User: The target is the hydrogenase maturation nickel metallochaperone HypA, from an uncultured Metabacillus species.

Target sequence: MVNTVESPLFPCPLILTQERYVTKVLFNKAKHKHLREIITEGVLRMHEMSLMLEIIKIVSENARLHGFSKVDKIDVIVGDLSNVLPAALELAFFHFRKQGLGILDENTELDIIREPAKAKCQTCLVEFIPDYRLTLCPMCGLPNCLLISGETFRIESYEGSDEL

Starting minibinder: QAEAIIRALQQRGFQLISIIDEDILDENGRIIRRRIYALWRPNPEAQTDDPNETVDDVFTIYTDVDEDGNVTISVSEYVLKVRRRQ

Predicted structure:
Amino acid sequence: MVNTVESPLFPCPLILTQERYVTKVLFNKAKHKHLREIITEGVLRMHEMSLMLEIIKIVSENARLHGFSKVDKIDVIVGDLSNVLPAALELAFFHFRKQGLGILDENTELDIIREPAKAKCQTCLVEFIPDYRLTLCPMCGLPNCLLISGETFRIESYEGSDEL
Amino acid sequence: QAEAIIRALQQRGFQLISIIDEDILDENGRIIRRRIYALWRPNPEAQTDDPNETVDDVFTIYTDVDEDGNVTISVSEYVLKVRRRQ
């Protein structure tokens, strides 16, 4: 069972299965506009906070099933078109690491692997770096392009240990 | 509907390892209630050159409920590398 950690300004949704984020809902519904603006200006974004909680929860439970007592490193793939800011994701990780969330300790490292965006025009067959998911070919101007890479967001790997 | 997907995955050897509930915001600032089911299966047929590395199959199922009660289900599948440090 994972204990709830409370924050007066930014409720931290911890790994609590089946429970709702009551404090988070109250901030979001009643007074969340001001708090959300502060978080965004401070580079600590709700989006990346939620994603990092998901990562830590999954790694912690998988590590428990593998018999690890600690996790030394987590590798995450972040595509250029994933709508995830690497810097914000790192800040969320440092925040939760400092709190000792889940299986994290002060020595746990996060490694972000960037996935470059790439598209291919189906008419010209040229490969290029797209601005966004729906893109125009820079050669012919037609929207007949397929996105080859850049949308990935997932846990690539982690390294655990059984240090007593 | 998510339960049917979970049951199908469990029949293929997946275990439900985590359920995560959270609130997220859409582009209009409206609240979406998200539930995440993480399912896991060790892949005994996966081959790796590193004897300290194993490979797991992971499925995540997202159920999103908007303020009007509309439900969206999405699925993510990936391979997770698990390395034991010496």
């Amino acid at each position: 069972m994972v204990n709830t950690v409370e924050s007066p300004l930014f409720p931290c949704p911890l790994i609590l299965t089946q429970e709702r984020y009551v404090t988070k809902v109250l901030f979001n519904k009643a007074k969340h506009k001001h708090l959300r603006e502060i978080i965004t200006e401070g580079v600590l974004r709700m989006h990346e906070m939620s994603l990092m909680l998901e990562i830590i929860k999954i790694v912690s439970e998988n590590a428990r099933l593998h018999g690890f007592s600690k996790v030394d490193k987590i590798d995450v793939i972040v595509g250029d078109l994933s709508n995830v800011l690497p810097a914000a994701l790192e800040l969320a990780f440092f925040h939760f690491r400092k709190q000792g969330l889940g299986i994290l300790d002060e020595n746990t490292e996060l490694d972000i692997i960037r996935e470059p965006a790439k598209a291919k025009c189906q008419t010209c067959l040229v490969e290029f770096i797209p601005d966004y998911r729906l893109t125009l070919c820079p050669m012919c101007g037609l929207p007949n392009c397929l996105l080859i890479s850049g949308e990935t967001f997932r846990i690539e790997s982690y390294e655990g240990s059984d240090e007593l | 509907q998510a339960e049917a997907i979970i049951r199908a995955l469990q029949q293929r050897g997946f275990q439900l390892i985590s359920i995560i509930d959270e609130d997220i915001l859409d582009e209009n600032g409206r609240i979406i209630r998200r539930r995440i089911y993480a399912l896991w299966r060790p892949n005994p047929e996966a081959q790796t050159d590193d004897p300290n590395e194993t490979v797991d199959d992971v499925f995540t199922i997202y159920t999103d409920v908007d303020e009007d009660g509309n439900v969206t289900i999405s699925v993510s599948e990936y391979v997770l590398k698990v390395r034991r440090r010496q």

All structures and binding outcomes here are computed, not measured.

The first round changes binder Ile17 to Ser and Arg35 to Ile. Ile17 rests against target Glu61 and Leu65, while Arg35 has no stable contact. Should binding be worse?

Expert: No, it is predicted to be about the same, so the starting design remains the current lead. The smaller Ser17 only grazes those two residues. That packing may be dispensable, though Ile35 could be masking a loss.

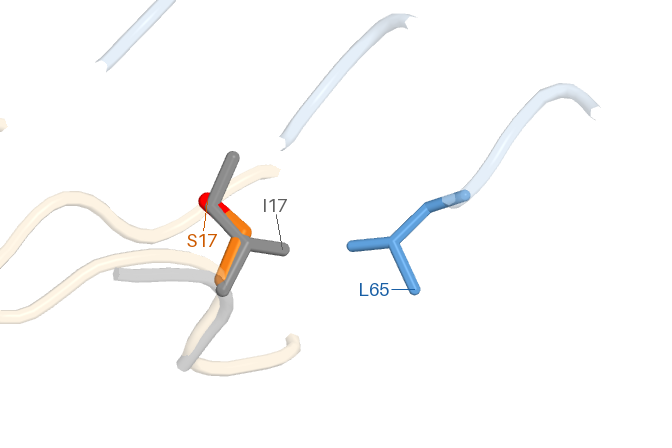
Ile17 to Ser near target Leu65, with the old side chain gray, the new one orange and the target blue. Only one of the repeated predictions is pictured each time, with dashes for its possible hydrogen bonds; a bond that most other predictions lack is treated as absent in the text.

User: Any penalty from Asp21 to Tyr with Tyr78 to Ile? Asp21 has no steady partner, and Tyr78 lies against target Arg154 and Ile155.

Expert: Yes, a predicted penalty. Tyr21 finds no partner, Ile78 only brushes target Ile155, and binder Ala38 leaves target Ile58. Losing the broad aromatic ring is a plausible cause, but the mutations are not separated.

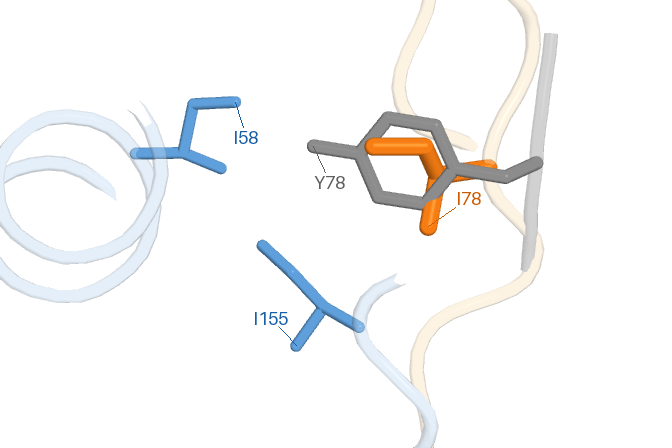
Tyr78 to Ile, with target Ile58 and Ile155.

User: What's the verdict on Ile36 to Asn? The isoleucine sits against target Glu54.

Expert: Unfavorable, with weaker binding expected. Asn36 hydrogen-bonds to Glu54, but this apparently cannot replace the packing of isoleucine, whose branched shape also suits a strand better.

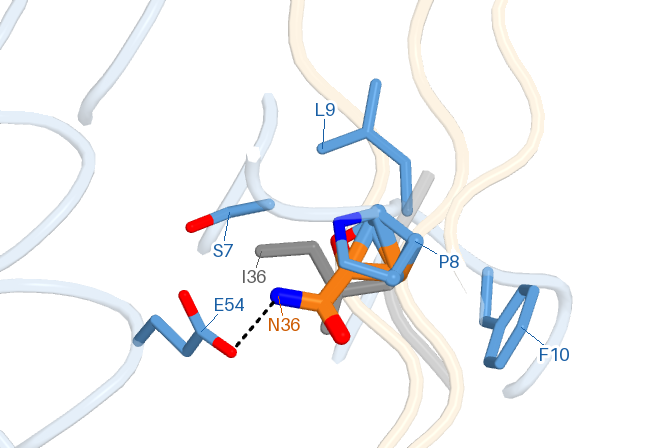
Ile36 to Asn, with target Ser7, Pro8, Leu9, Phe10 and Glu54.

User: Does Arg33 to Glu with Lys81 to Asp improve binding? Arg33 makes no lasting contact. Lys81 pairs backbones with target Glu156 and Tyr158, touches Ser157 and forms a salt bridge to Glu156.

Expert: No, predicted binding declines. Asp81 keeps the other contacts but loses the salt bridge. Placing a negative charge beside target Glu156 probably hurts, although Glu33 may contribute.

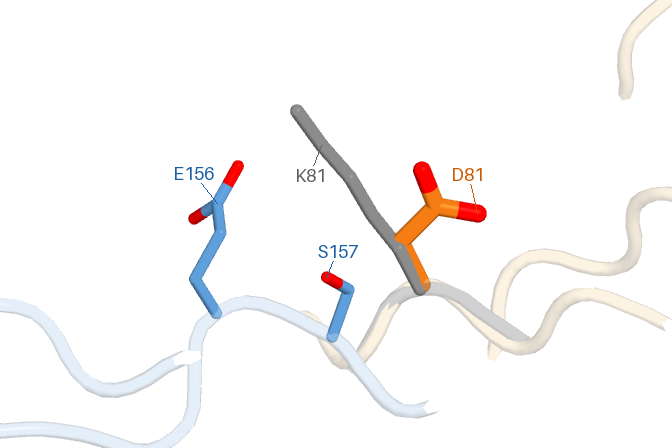
Lys81 to Asp, with target Glu156 and Ser157.

User: Which way does Ile24 to Leu with Tyr78 to His push binding? Ile24 skims target Ser50, and Tyr78 covers target Arg154 and Ile155.

Expert: Downward, in the prediction. Leu24 still skims Ser50, but His78 hardly reaches either of tyrosine's partners, and binder Ala38 again leaves target Ile58. Both replacements suggest that position 78 needs a large ring, though neither is tested alone.

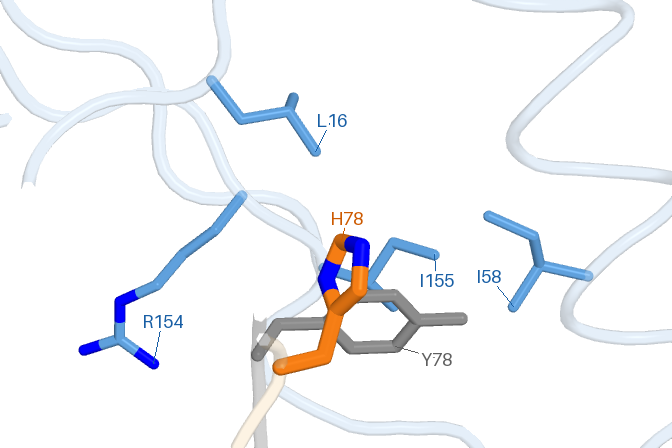
Tyr78 to His, with target Leu16, Ile58, Arg154 and Ile155.

User: Binder Asp56 hydrogen-bonds to target Asn62 and His66. Should Asp56 to Lys bind worse than the current lead?

Expert: Yes, it is predicted to be far worse. The binder cannot be placed reliably, so its new contacts are unknown. A long, positive lysine cannot accept hydrogen bonds as aspartate does, which likely removes an anchor.

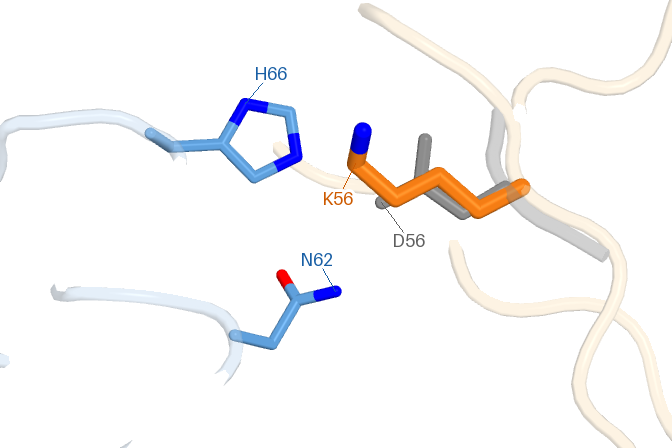
Asp56 to Lys, overlaid on the earlier pose, with target Asn62 and His66.

User: Any penalty from Ile19 to Met with Asp23 to Gln? Ile19 has no steady contact, and Asp23 just reaches target Lys24.

Expert: Yes, modelled binding is weaker. Met19 gains a backbone hydrogen bond to target Lys57, but Gln23 holds no contact and binder Ile17 slips off target Leu65. The shifted pose may cost more than the bond returns.

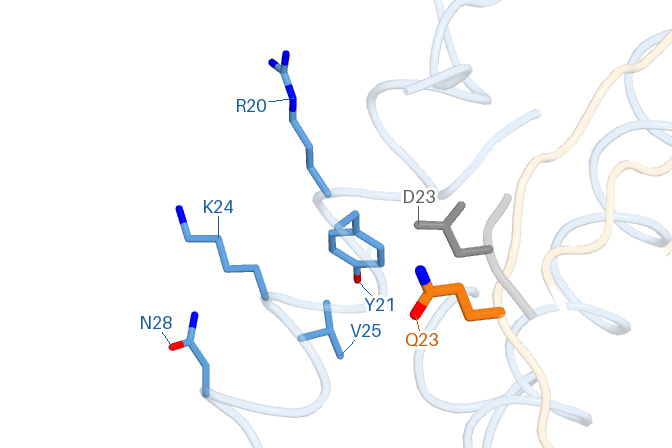
Asp23 to Gln, with target Arg20, Tyr21, Lys24, Val25 and Asn28.

User: What's the verdict on Arg35 to Ala, where the arginine has no regular target partner?

Expert: Unfavorable, with weaker predicted binding. Ala35 has no partner either, so contacts don't explain it. Isoleucine seems tolerated here in the first round, so perhaps alanine supports the strand less well.

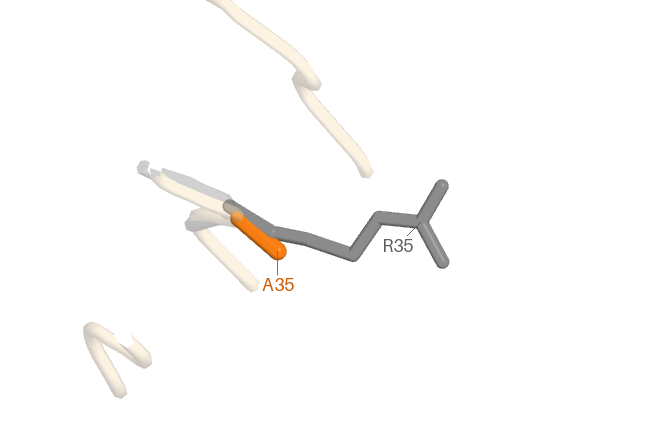
Arg35 to Ala, with no target residue near enough to draw.

User: Does Gln15 to Lys with Arg33 to Gln improve binding? Gln15 brushes target Leu65, and Arg33 engages nothing steadily.

Expert: No, computed binding declines, and the starting design is still the current lead. The pose shifts, but contacts at both positions are unchanged, leaving the cause unclear.

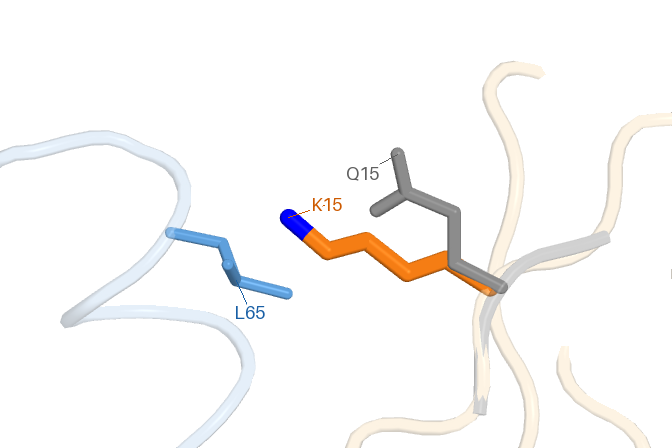
Gln15 to Lys, with target Leu65.

User: Which way does Glu22 to Gln with Thr63 to Val push binding? Glu22 grazes target Ser50, and Thr63 has no stable contact.

Expert: Upward, as modelled, and both mutations enter the current lead. Gln22 settles against Ser50, while Val63 stays out of the interface. Removing a negative charge near target Glu54 may help, as may valine's preference for strands, but the credit cannot be divided.

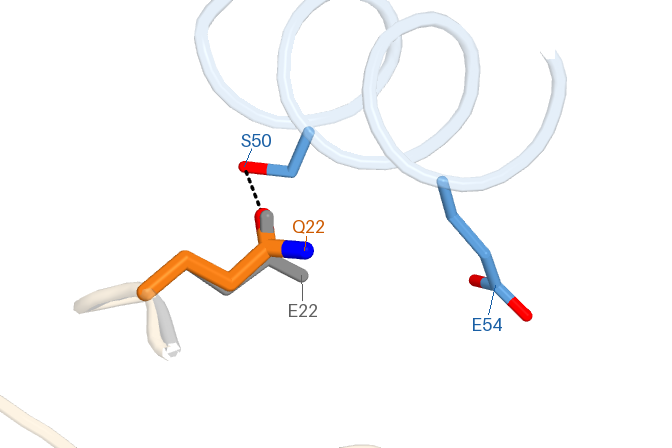
Glu22 to Gln, with target Ser50 and Glu54.

User: Binder Ser18 lightly touches target Lys57 and Glu61. Should Ser18 to Ala bind worse?

Expert: No, it is expected to bind better, and it carries forward. Ala18 only grazes Glu61. As the pose adjusts, binder Leu25 meets target Met46, while binder Ile20 leaves target Glu54 and binder Trp40 leaves target His66. Any benefit seems indirect, since local contacts don't explain it.

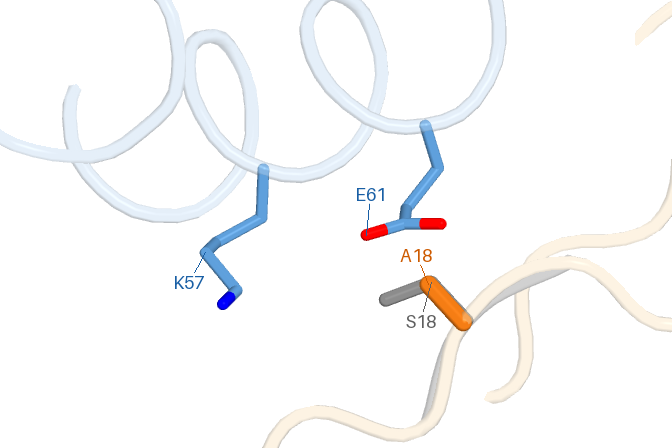
Ser18 to Ala, with target Lys57 and Glu61.

User: Any penalty from Trp40 to Val? The tryptophan leans on target Leu65.

Expert: None; it's a predicted bonus, and Val40 joins the current lead. It only skims target Asn62 and Leu65, but binder Gln15 now packs against Leu65 and binder Ile17 against Asn62. Removing the bulky ring may let the neighboring strand settle onto the target helix.

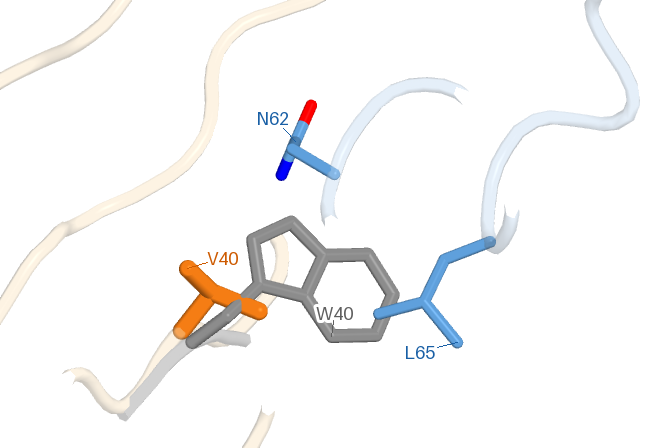
Trp40 to Val, with target Asn62 and Leu65.

User: What's the verdict on Ile5 to Met with Ile24 to Leu? Ile5, in the binder's helix, has no steady contact, and Ile24 brushes target Ser50.

Expert: Neutral. Predicted binding is unchanged, and neither is kept. Both positions retain their contact pattern, consistent with mild hydrophobic swaps outside the main interface.

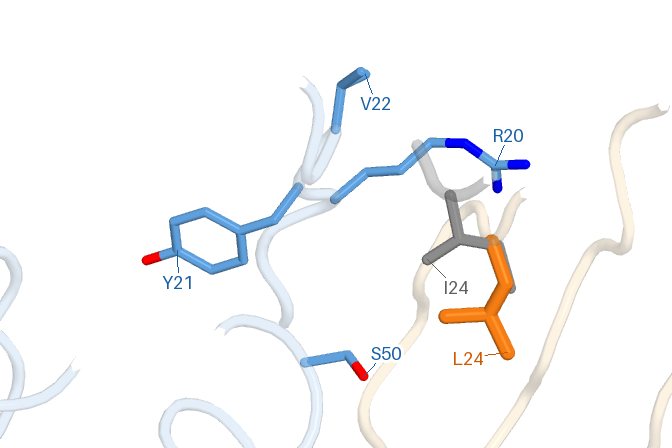
Ile24 to Leu, with target Arg20, Tyr21, Val22 and Ser50.

User: Does Gln22 to Leu with Val75 to Phe improve binding? Gln22 rests on target Ser50, and Val75 grazes target Ser7, Pro8 and Leu9.

Expert: No, modelled binding is on a par, so the current lead stands. Leu22 meets target Ser50 and Leu53, and binder Asp23 gains a backbone hydrogen bond to Ser50, but Phe75 loses touch with the target loop. Gains and losses may cancel.

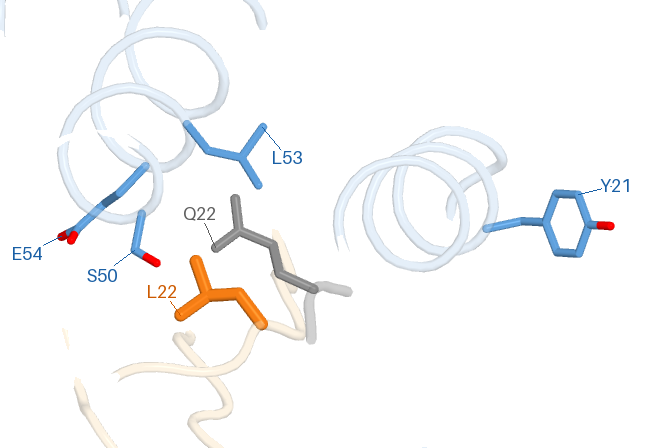
Gln22 to Leu, with target Tyr21, Ser50, Leu53 and Glu54.

User: Which way does Thr54 to Leu push binding? This binder threonine hardly touches target His66.

Expert: Nowhere; the prediction stays put, and threonine remains. Leu54 lies more fully against His66, but extra packing there apparently adds little.

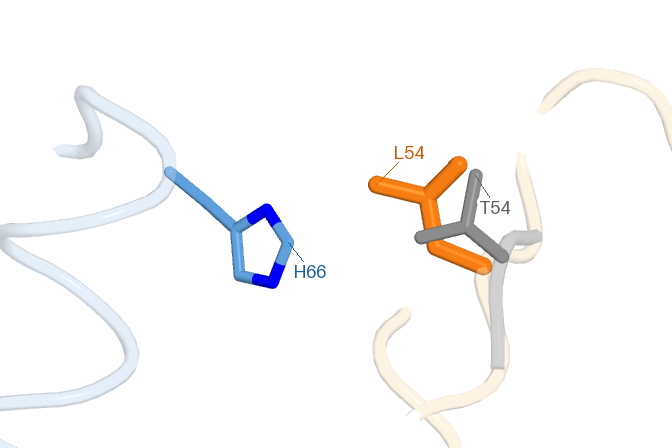
Thr54 to Leu, with target His66.

User: Binder Ser76 has no lasting target contact. Should Ser76 to Gln bind worse?

Expert: No, it is expected to match the current lead, and it is not adopted. Gln76 hydrogen-bonds to the backbone of target Phe153. The cost of fixing a flexible side chain and shedding its water may offset that bond.

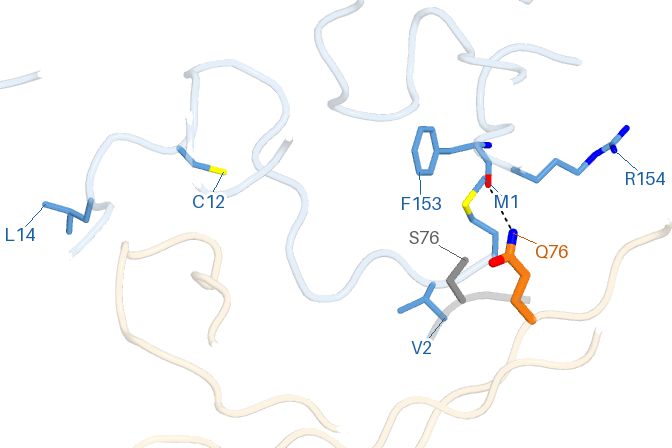
Ser76 to Gln, with target Met1, Val2, Cys12, Leu14, Phe153 and Arg154.

User: Any penalty from Ile24 to Asn with Arg83 to Phe? Ile24 skims target Ser50. Arg83 forms a salt bridge to target Asp75, hydrogen-bonds to Ser157, rests on Glu159 and pairs backbones with Tyr158 and Gly160.

Expert: None is predicted, and no bonus either, so neither is kept. Asn24 hydrogen-bonds to Ser50. Phe83 loses arginine's polar side-chain bonds but lies against Ser157 and Glu159 and keeps the backbone pairing. That pairing may matter more than the charge, unless Asn24 is compensating.

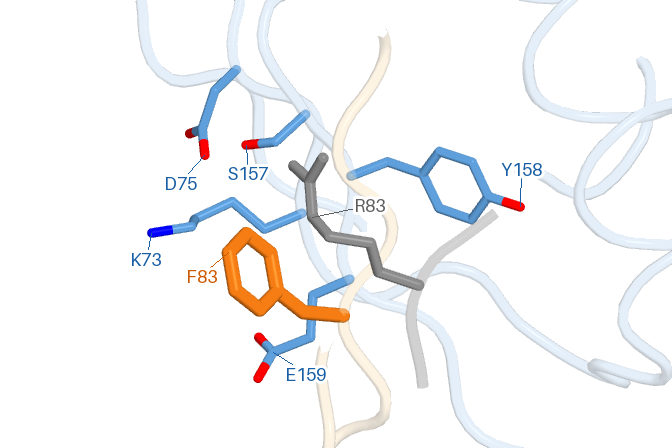
Arg83 to Phe, with target Lys73, Asp75, Ser157, Tyr158 and Glu159.

User: Which design is best overall, and what does this target want?

Expert: The best carries Ser18 to Ala, Glu22 to Gln, Trp40 to Val and Thr63 to Val. Its interface is confidently modelled, and it is predicted to bind far better than the start.

Final sequence: QAEAIIRALQQRGFQLIAIIDQDILDENGRIIRRRIYALVRPNPEAQTDDPNETVDDVFTIYVDVDEDGNVTISVSEYVLKVRRRQ

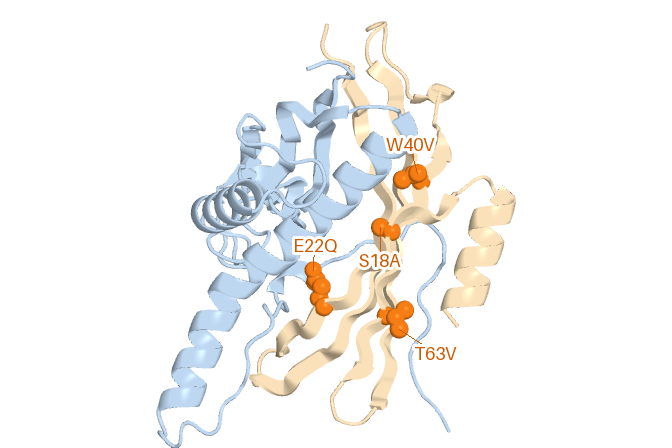
The whole final complex, with the target pale blue, the binder pale orange and the changed side chains as orange spheres.

The predictions favor a binder strand that pairs with target Glu156, Tyr158 and Gly160 through the backbones of Lys81, Arg83 and Arg85, with hydrophobic Leu80 and Val82 packing alongside. Rounds with paired mutations suggest keeping a large aromatic at binder position 78 and a positive charge at 81, while 83 seems more tolerant.

Against the target helix, they favor a hydrogen-bond acceptor at binder position 56 for target Asn62 and His66, and a branched hydrophobic residue at 36. Compact side chains suit binder positions 18 and 40, and an uncharged one may suit 22.

They argue most strongly against lysine at 56, and also against asparagine at 36, alanine at 35 and probably an acid at 81 or a smaller residue at 78. An added hydrogen bond or packing contact does not by itself ensure better predicted binding.